# Fitting a nanobody to a plant cysteine proteinase inhibitor

The surface at issue lay on a cysteine proteinase inhibitor from a flowering plant (Mesangiospermae). It ran from a helix across neighbouring strands to several loops, and it mixed charged and polar side chains with aliphatic and aromatic ones.

Target sequence: MAEANGERPARKLGGVRDAPAGRENDLEAIELARFAIAEHNSKTNAMLEFERLVKVRQQVVAGTMHHFTVEVKEAGGAKKLYEAKVWEKVWENFKQLQSFEPVGDAAAA

Starting nanobody: QVQLQESGGGLVQAGGSLRLSCVASGRDFSTMQMVWFRQAPGKERKFVAAILHTQTVYAESVKGRFTISRDNAKNTVHLQMNSLKPEDTAVYYCHSSKVFRKEQYWGKGTQVTVSS

Here is the predicted structure of the unmutated complex.
């Protein structure tokens, strides 16, 4: 979808970096993580519940690509980790969920 | 509160070079994402280049010709523009924001005019 209009997140340069310490407790970061879960639920008819923001990483693009590791509760009560990628362009008040994928415990370490 | 002031614009012939600077007032410069945009007459403001910490990204139209850099000791971001083309003619704006904050700041712009 983003590729069709000729504008897309920039090619990765230098890789994804950890956010400054404490960003996992930042209310605005948590708000974006909750947005990612809500978007995923809407698109897939899932009922994941936010539990905590485990990890924040960032990548410079045209804007920012946020990489959130979130703990969610699935229907039935099981807790799982997912990685959400959210593309944000602050100057346009734009945010978009790019991917939402399960991760294993080893990847979270 | 952050204030941004651009400088270094001017008139240059095609193939020439200019170096833009944007000086930021305020604290925490080293943690800010700094972005250059440009706006040609009658067109929307377009992304040119961004820097966060040491990572950089460029619009495809300027890749290989423009280089963004920052000097945290001087609260300054630069845009080195080489091999300039008439299509680079625009007002260039400096933009800053803190990651995960809604606050953002814009400079007043500096005119770059590239003649044939």
């Amino acid at each position: 979808m983003a590729e069709a209009n000729g504008e897309r997140p920039a090619r990765k340069l230098g890789g994804v970096r950890d956010a400054p310490a404490g960003r996992e407790n930042d209310l605005e970061a948590i708000e974006l993580a909750r947005f990612a879960i809500a978007e995923h639920n809407s698109k897939t008819n899932a009922m994941l519940e936010f539990e905590r923001l485990v990890k924040v990483r960032q990548q410079v693009v045209a804007g920012t690509m946020h990489h959130f590791t979130v703990e969610v509760k699935e229907a039935g009560g099981a807790k799982k980790l997912y990685e959400a990628k959210v593309w944000e362009k602050v100057w346009e008040n734009f945010k978009q969920l790019q991917s939402f994928e399960p991760v294993g415990d080893a990847a979270a370490a | 509160q952050v204030q941004l002031q651009e400088s270094g614009g001017g008139l240059v012939q095609a193939g020439g070079s200019l170096r833009l600077s944007c000086v930021a007032s305020g604290r925490d410069f080293s943690t800010m994402q700094m972005v250059w945009f440009r706006q040609a007459p009658g067109k929307e403001r377009k992304f040119v280049a961004a820097i966060l910490h040491t990572q950089t990204v460029y619009a495809e139209s300027v890749k290989g010709r423009f280089t963004i850099s920052r000097d945290n000791a001087k609260n300054t971001v630069h845009l080195q523009m080489n091999s300039l083309k008439p299509e680079d003619t625009a007002v260039y704006y400096c933009h800053s924001s803190k990651v995960f904050r809604k606050e953002q700041y814009w400079g007043k712009g500096t005119q770059v005019t590239v003649s044939s």

Structures and outcomes alike came from computation, so every effect on binding is at best a plausible estimate, and none was measured. Each design was made from, and compared with, the best one so far, called the working design. Mutations were always in the nanobody, which is numbered sequentially rather than by an antibody scheme. At the outset, it could not be placed on the target with confidence.

## 1. Position 55

Phenylalanine in place of Gln55, in CDR2, was predicted to be deleterious. The mutation exchanged a hydrogen-bonding amide for an aromatic ring, but neither version had a reliable placement, so no contact could explain the loss. The starting nanobody remained the working design.

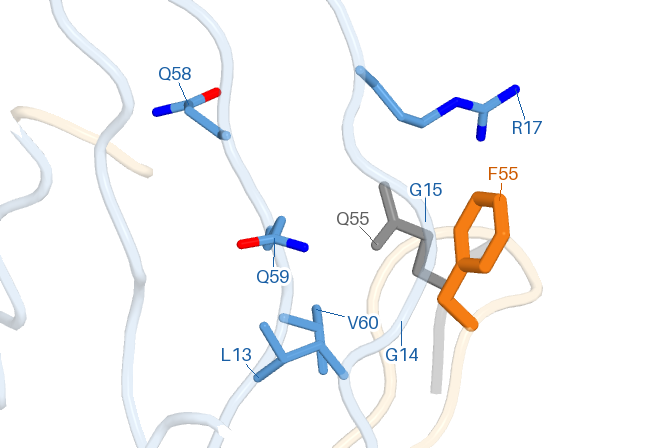
Phenylalanine (orange) in place of Gln55 (gray), with target residues including Gly15, Arg17 and Val60 in blue. Dashes in these pictures mark polar contacts in a single prediction; a bond that most other predictions lack is treated as absent in the text.

## 2. Position 100

With aspartate in place of Phe100, in CDR3, predicted affinity fell. A large hydrophobic side chain had become a small charged one, which is costly to bury, although the binding geometry was too uncertain to confirm that explanation. Phe100 was kept.

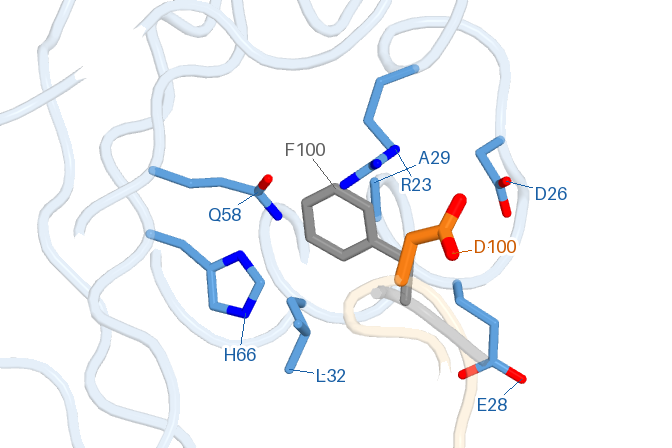
Aspartate in place of Phe100, with target Arg23, Glu28, Leu32 and His66.

## 3. Position 50

Tryptophan in place of Ala50, in CDR2, lowered predicted affinity and was dropped. An indole needs far more room than a methyl group, but without a dependable arrangement of either complex, crowding was only a conjecture.

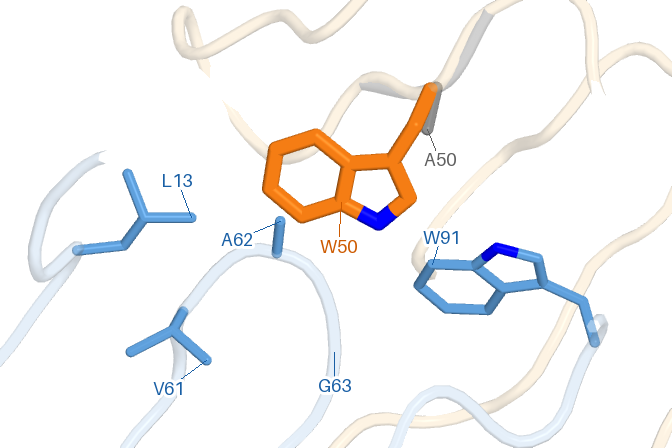
Tryptophan in place of Ala50, with the old binder laid onto the new pose beside target Val61, Ala62 and Trp91.

## 4. Positions 52 and 54

Threonine in place of Leu52 and isoleucine in place of Thr54 were together predicted to be deleterious. The pair moved a hydrophobic side chain along CDR2 without settling the nanobody's orientation. Neither mutation could be blamed separately, and neither was retained.

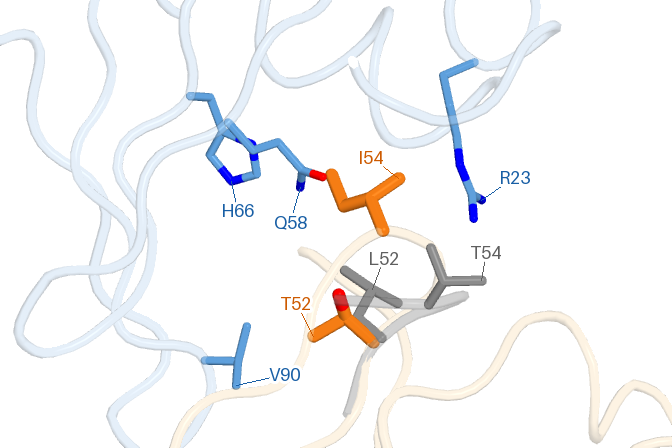
Threonine in place of Leu52 and isoleucine in place of Thr54, with the old binder laid onto the new pose beside target Arg23, Gln58, His66 and Val90.

## 5. Positions 99 and 101

Isoleucine in place of Val99, combined with threonine in place of Arg101, left predicted affinity about the same. CDR3 gained a little aliphatic bulk and lost a positive charge, while its relation to the target stayed unresolved. The working design did not change.

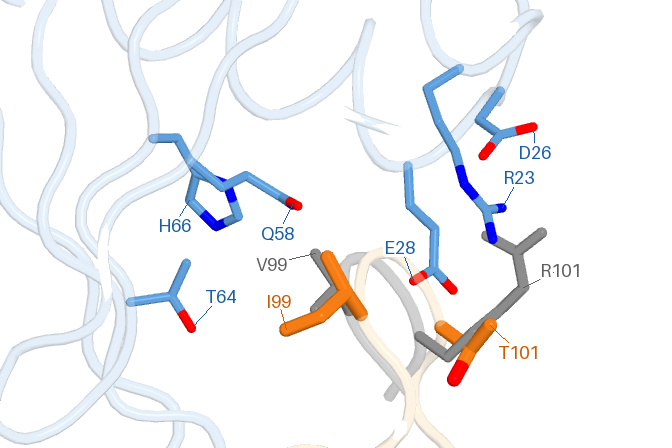
Isoleucine in place of Val99 and threonine in place of Arg101, with target Asp26, Glu28 and Gln58.

## 6. Position 99

Proline in place of Val99 was predicted to be neutral. Whereas the valine had no trustworthy contacts, the proline rested against target Gln58. Neither this contact nor proline's restriction of the backbone yielded a net advantage, and valine stayed.

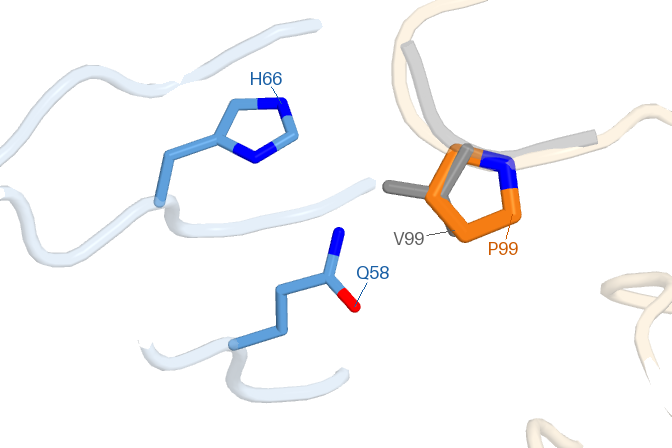
Proline in place of Val99, with target Gln58 and His66.

## 7. Position 97

With tyrosine in place of Ser97, in CDR3, predicted affinity rose sharply. The previously uncertain complex now had a defined arrangement, in which the tyrosine formed a hydrogen bond to target Thr64 and lay against target Val90 and Trp91. Its ring probably reached a hydrophobic patch that serine was too short to cover, while still offering a hydroxyl. This became the working design.

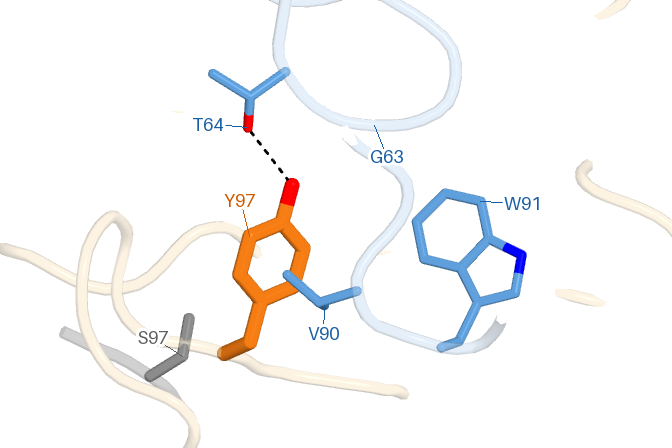
Tyrosine in place of Ser97, with target Thr64, Val90 and Trp91.

## 8. Positions 100 and 101

Histidine in place of Phe100 and glycine in place of Arg101 were predicted to be strongly deleterious. Phe100 had nestled between target Arg23, Glu28, Ala29 and Leu32 on the helical side and Val56, His66 and Phe68 on the strands. Arg101 had formed salt bridges with target Asp26 and Glu28 and a backbone hydrogen bond to the latter, despite the like charge of target Arg23 nearby.

The mutant no longer had a reliable placement. Losing hydrophobic burial and charge pairing together plausibly unseated CDR3, though their shares could not be separated. Both mutations were discarded.

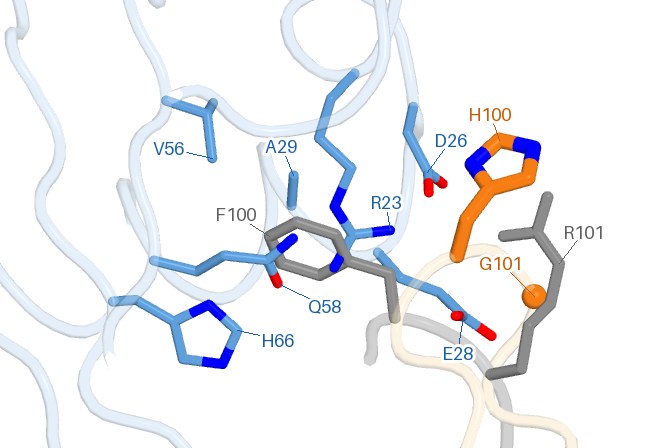
Histidine in place of Phe100 and glycine in place of Arg101, with target Arg23, Asp26, Glu28 and His66.

## 9. Positions 54 and 57

Aspartate in place of Thr54, together with asparagine in place of Val57, raised predicted affinity. Thr54 had only grazed target Arg17, whereas the aspartate made a salt bridge with it. Asn57 lay against target Val60 and Val61, as the valine had. The new charge pair offered a reasonable explanation, but neither CDR2 mutation was tested alone. Both entered the working design.

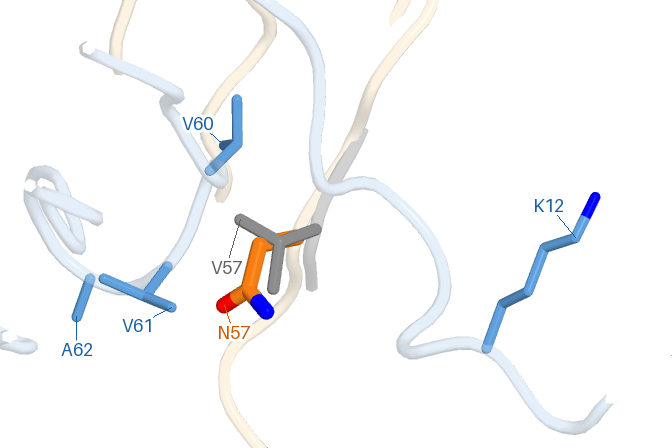
Asparagine in place of Val57, with target Lys12, Val60, Val61 and Ala62.

## 10. Position 99

With phenylalanine in place of Val99, predicted affinity fell steeply. Valine had made only light contact with target Gln58, Thr64 and His66. Phenylalanine pressed against them and added a backbone hydrogen bond to target Arg23. Nanobody Phe47, Gln55 and Phe100 also gained contacts with target Trp91, Gly14 and Asp26, respectively, and Arg101 no longer sat close to the like charge of target Arg23.

However, Tyr97 lost its hydrogen bond to target Thr64, and Phe100 lost touch with target Phe68. The bulky ring may have shifted its neighbours out of a better fit, at a cost the added contacts did not repay. Valine was kept.

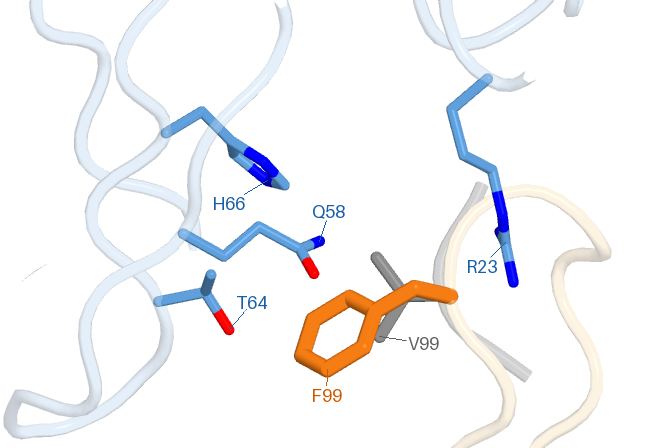
Phenylalanine in place of Val99, with target Arg23, Gln58, Thr64 and His66.

## 11. Positions 55 and 99

Phenylalanine in place of Gln55 and threonine in place of Val99 caused a large fall in predicted affinity. The ring preserved the glutamine's packing with target Gly15, Arg17 and Val60 but could not reproduce its hydrogen bonds to the backbone of Gly15 and Val60. Thr99, like valine, only skimmed the target, and nanobody His53 gained contact with target Arg17.

The lost hydrogen bonds were a likely cause, in keeping with design 1, although the threonine may have contributed. The pair was rejected.

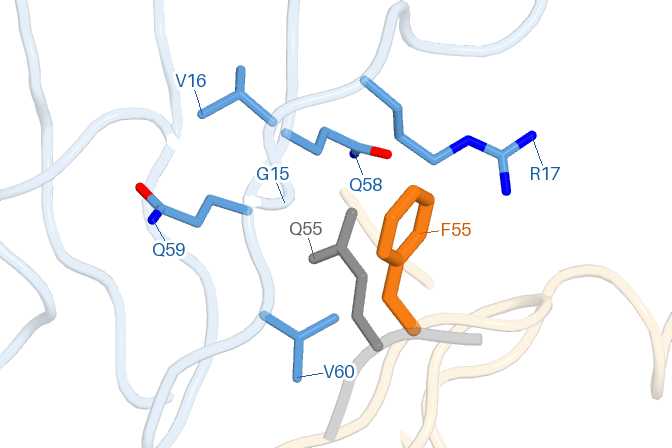
Phenylalanine in place of Gln55, with target Gly15, Arg17 and Val60.

## 12. Positions 50 and 102

Tyrosines in place of Ala50 and Lys102 were predicted to be severely deleterious. Ala50 had brushed target Val60 and Val61, and Lys102 had brushed target Glu28; afterwards the whole placement became uncertain. As with tryptophan in design 3, position 50 may have lacked room for a ring, but removing a positive charge near an acidic residue could also have mattered. Neither tyrosine was carried forward.

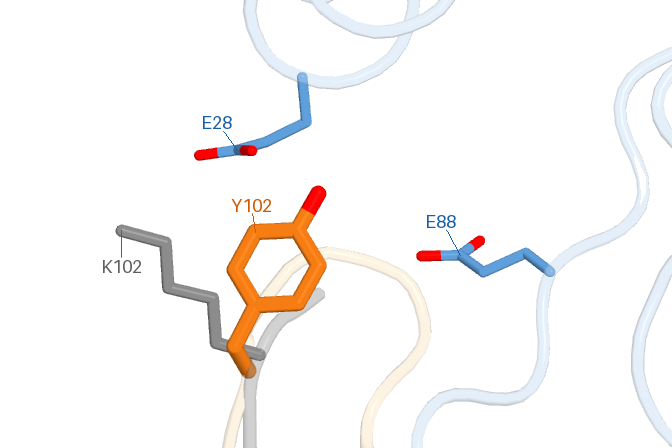
Tyrosine in place of Lys102, with the variant laid onto the earlier design's pose beside target Glu28 and Glu88.

## 13. Positions 54 and 99

With glycine in place of Asp54 and serine in place of Val99, predicted affinity fell. Glycine gave up the salt bridge to target Arg17 and made no lasting contact. Serine exchanged valine's glancing contacts for a hydrogen bond to target Gln58. The result was consistent with a useful charge pair at position 54, though a looser CDR2 or a polar residue at 99 might also have been costly. The working design stood.

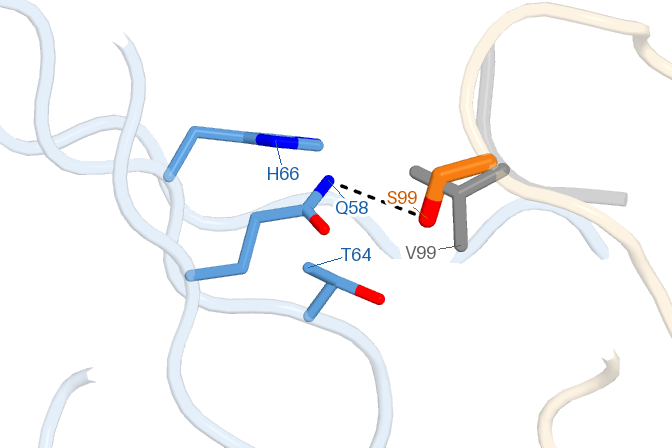
Serine in place of Val99, with target Gln58, Thr64 and His66.

## 14. Positions 97 and 104

Serine in place of Tyr97 and histidine in place of Gln104 were together predicted to be neutral. The return to serine removed the hydrogen bond to target Thr64 and left only faint contact with target Val90. Further along CDR3, histidine lost the glutamine's hydrogen bond to the backbone of Val90, but still lay against that residue and also reached target Trp91.

Given tyrosine's large effect in design 7, the histidine ring may have compensated by covering the same patch from another position. The working design kept Tyr97 and Gln104.

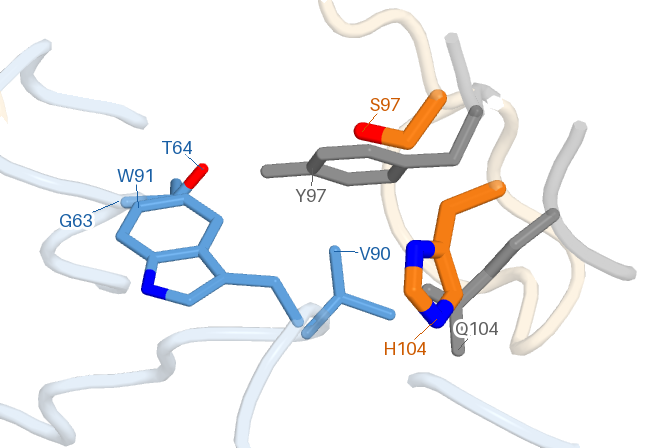
Serine in place of Tyr97 and histidine in place of Gln104, with target Thr64, Val90 and Trp91.

## 15. Position 100

Tyrosine in place of Phe100 reduced predicted affinity. The ring stayed against target Arg23, Ala29, Leu32, Val56 and His66 and gained a hydrogen bond to His66, but lost its packing with target Glu28 and Phe68. Accommodating a hydroxyl in this partly hydrophobic pocket apparently cost more than the bond returned. Phenylalanine was retained.

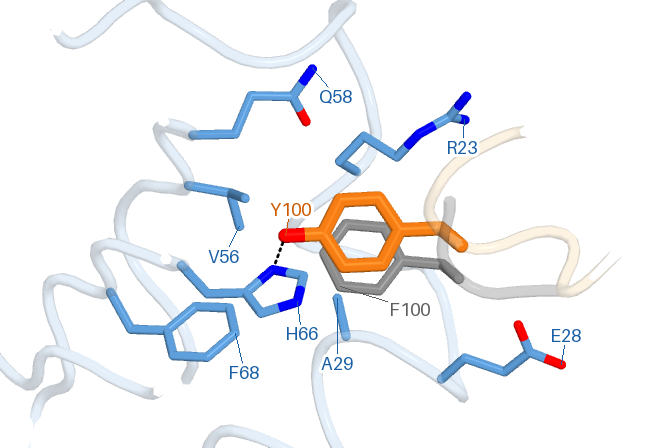
Tyrosine in place of Phe100, with target Glu28, Val56, His66 and Phe68.

## 16. Position 33

Methionine in place of Gln33, in CDR1, was predicted to be beneficial. Glutamine had formed hydrogen bonds to target Thr64 and the backbone of target Gly63; methionine instead leaned on target Val60. Meanwhile, Tyr97 lost its own bond to Thr64 and regained contact with target Trp91.

Nonpolar packing seemed to be worth more here than these hydrogen bonds, perhaps because polar groups must shed water before they can pair. Met33 joined the working design.

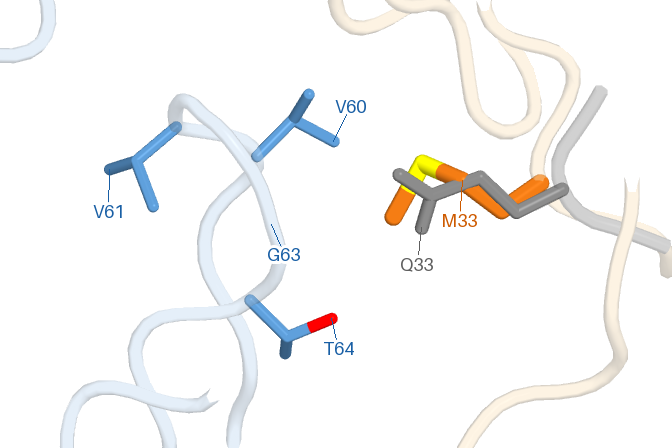
Methionine in place of Gln33, with target Val60, Gly63 and Thr64.

## 17. Position 28

Glycine in place of Asp28 left predicted affinity essentially unchanged. Neither residue at this CDR1 position made persistent contact with the target, so the lost charge presumably had no partner there. The mutation was not adopted.

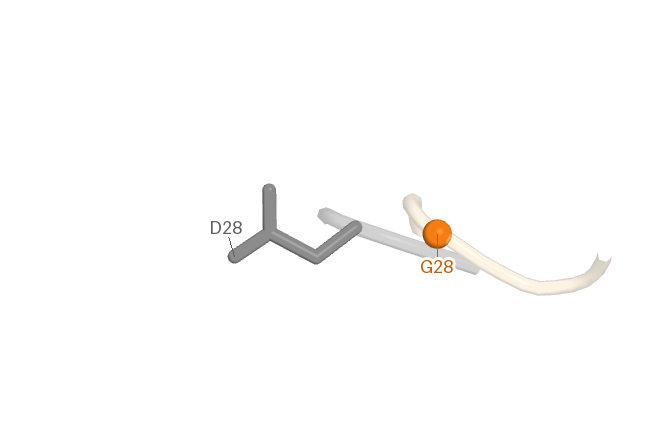
Glycine in place of Asp28, with no target residue close enough to be drawn.

## 18. Positions 58 and 99

Leucine in place of Tyr58 and isoleucine in place of Val99 were predicted to be neutral. Position 58, in CDR2, had no stable target contact in either form. Isoleucine sat more firmly against target Gln58 and Thr64 than valine had, and nanobody Thr56 met target Leu13. Modest extra bulk at 99 appeared tolerable, as in design 5, but the added contacts brought no clear gain. Neither mutation was kept.

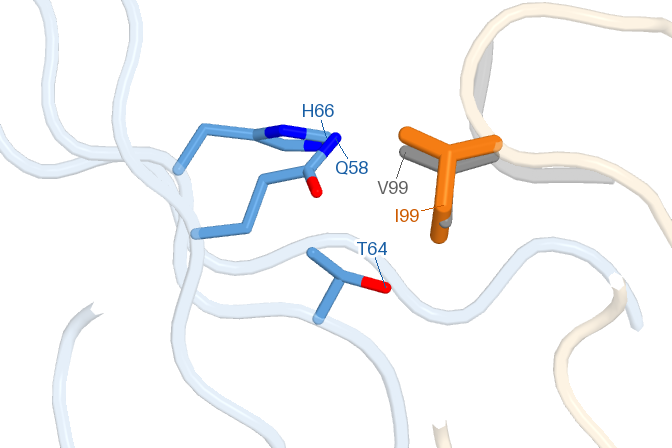
Isoleucine in place of Val99, with target Gln58, Thr64 and His66.

## 19. Positions 28 and 53

With glycines in place of Asp28 and His53, predicted affinity held roughly steady. Neither the CDR1 nor the CDR2 position engaged the target consistently, before or after, which probably explained why the side chains were dispensable. The working design was unchanged.

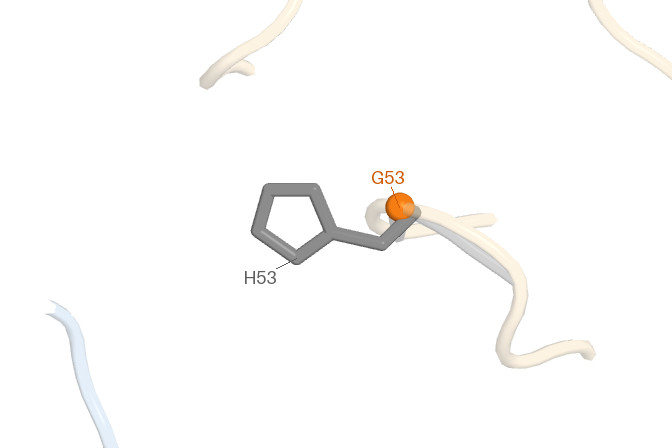
Glycine in place of His53, with no target residue near enough to be drawn.

## The resulting nanobody

The best overall was design 16, whose predicted affinity was far above that of the start and whose interface was modelled with confidence. It carried methionine in place of Gln33, aspartate in place of Thr54, asparagine in place of Val57 and tyrosine in place of Ser97.

Final sequence: QVQLQESGGGLVQAGGSLRLSCVASGRDFSTMMMVWFRQAPGKERKFVAAILHDQTNYAESVKGRFTISRDNAKNTVHLQMNSLKPEDTAVYYCHSYKVFRKEQYWGKGTQVTVSS

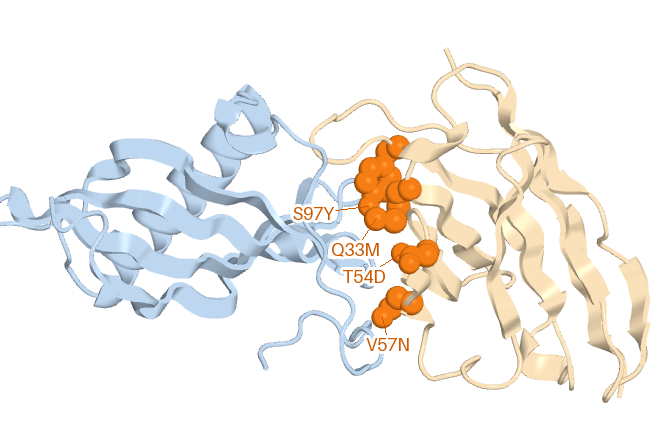
The whole final complex, with the target in pale blue, the nanobody in pale orange and the side chains that differ from the start as orange spheres.

## What this target wanted from a binder

The predictions favored aromatic cover for target Val90 and Trp91. Nanobody Tyr97 supplied it, joined around Trp91 by His95 and the framework residues Phe37 and Trp106, while Gln104 bonded to the backbone of Val90. In the pocket between the target's helix and strands, they favored phenylalanine at nanobody position 100, with the neighbouring Arg101 paired to target Asp26.

Along target Val60 to Ala62, the favored surface was mostly nonpolar, formed by nanobody Met33, Phe47 and Leu52 together with Asn57. Beside it, the amide of nanobody Gln55 suited the backbone of target Gly15. Aspartate at 54 was favored only as part of paired mutations, and its salt bridge to target Arg17 was not among the final contacts, so its role was less certain.

The predictions argued against large rings at nanobody positions 50 and 99, phenylalanine at 55 and more polar replacements for Phe100. A modest aliphatic residue sufficed at 99, and the changes tried at 28, 53 and 58 offered nothing. Overall, they favored side chains matched to the local size and polarity of the surface over those that merely added contacts.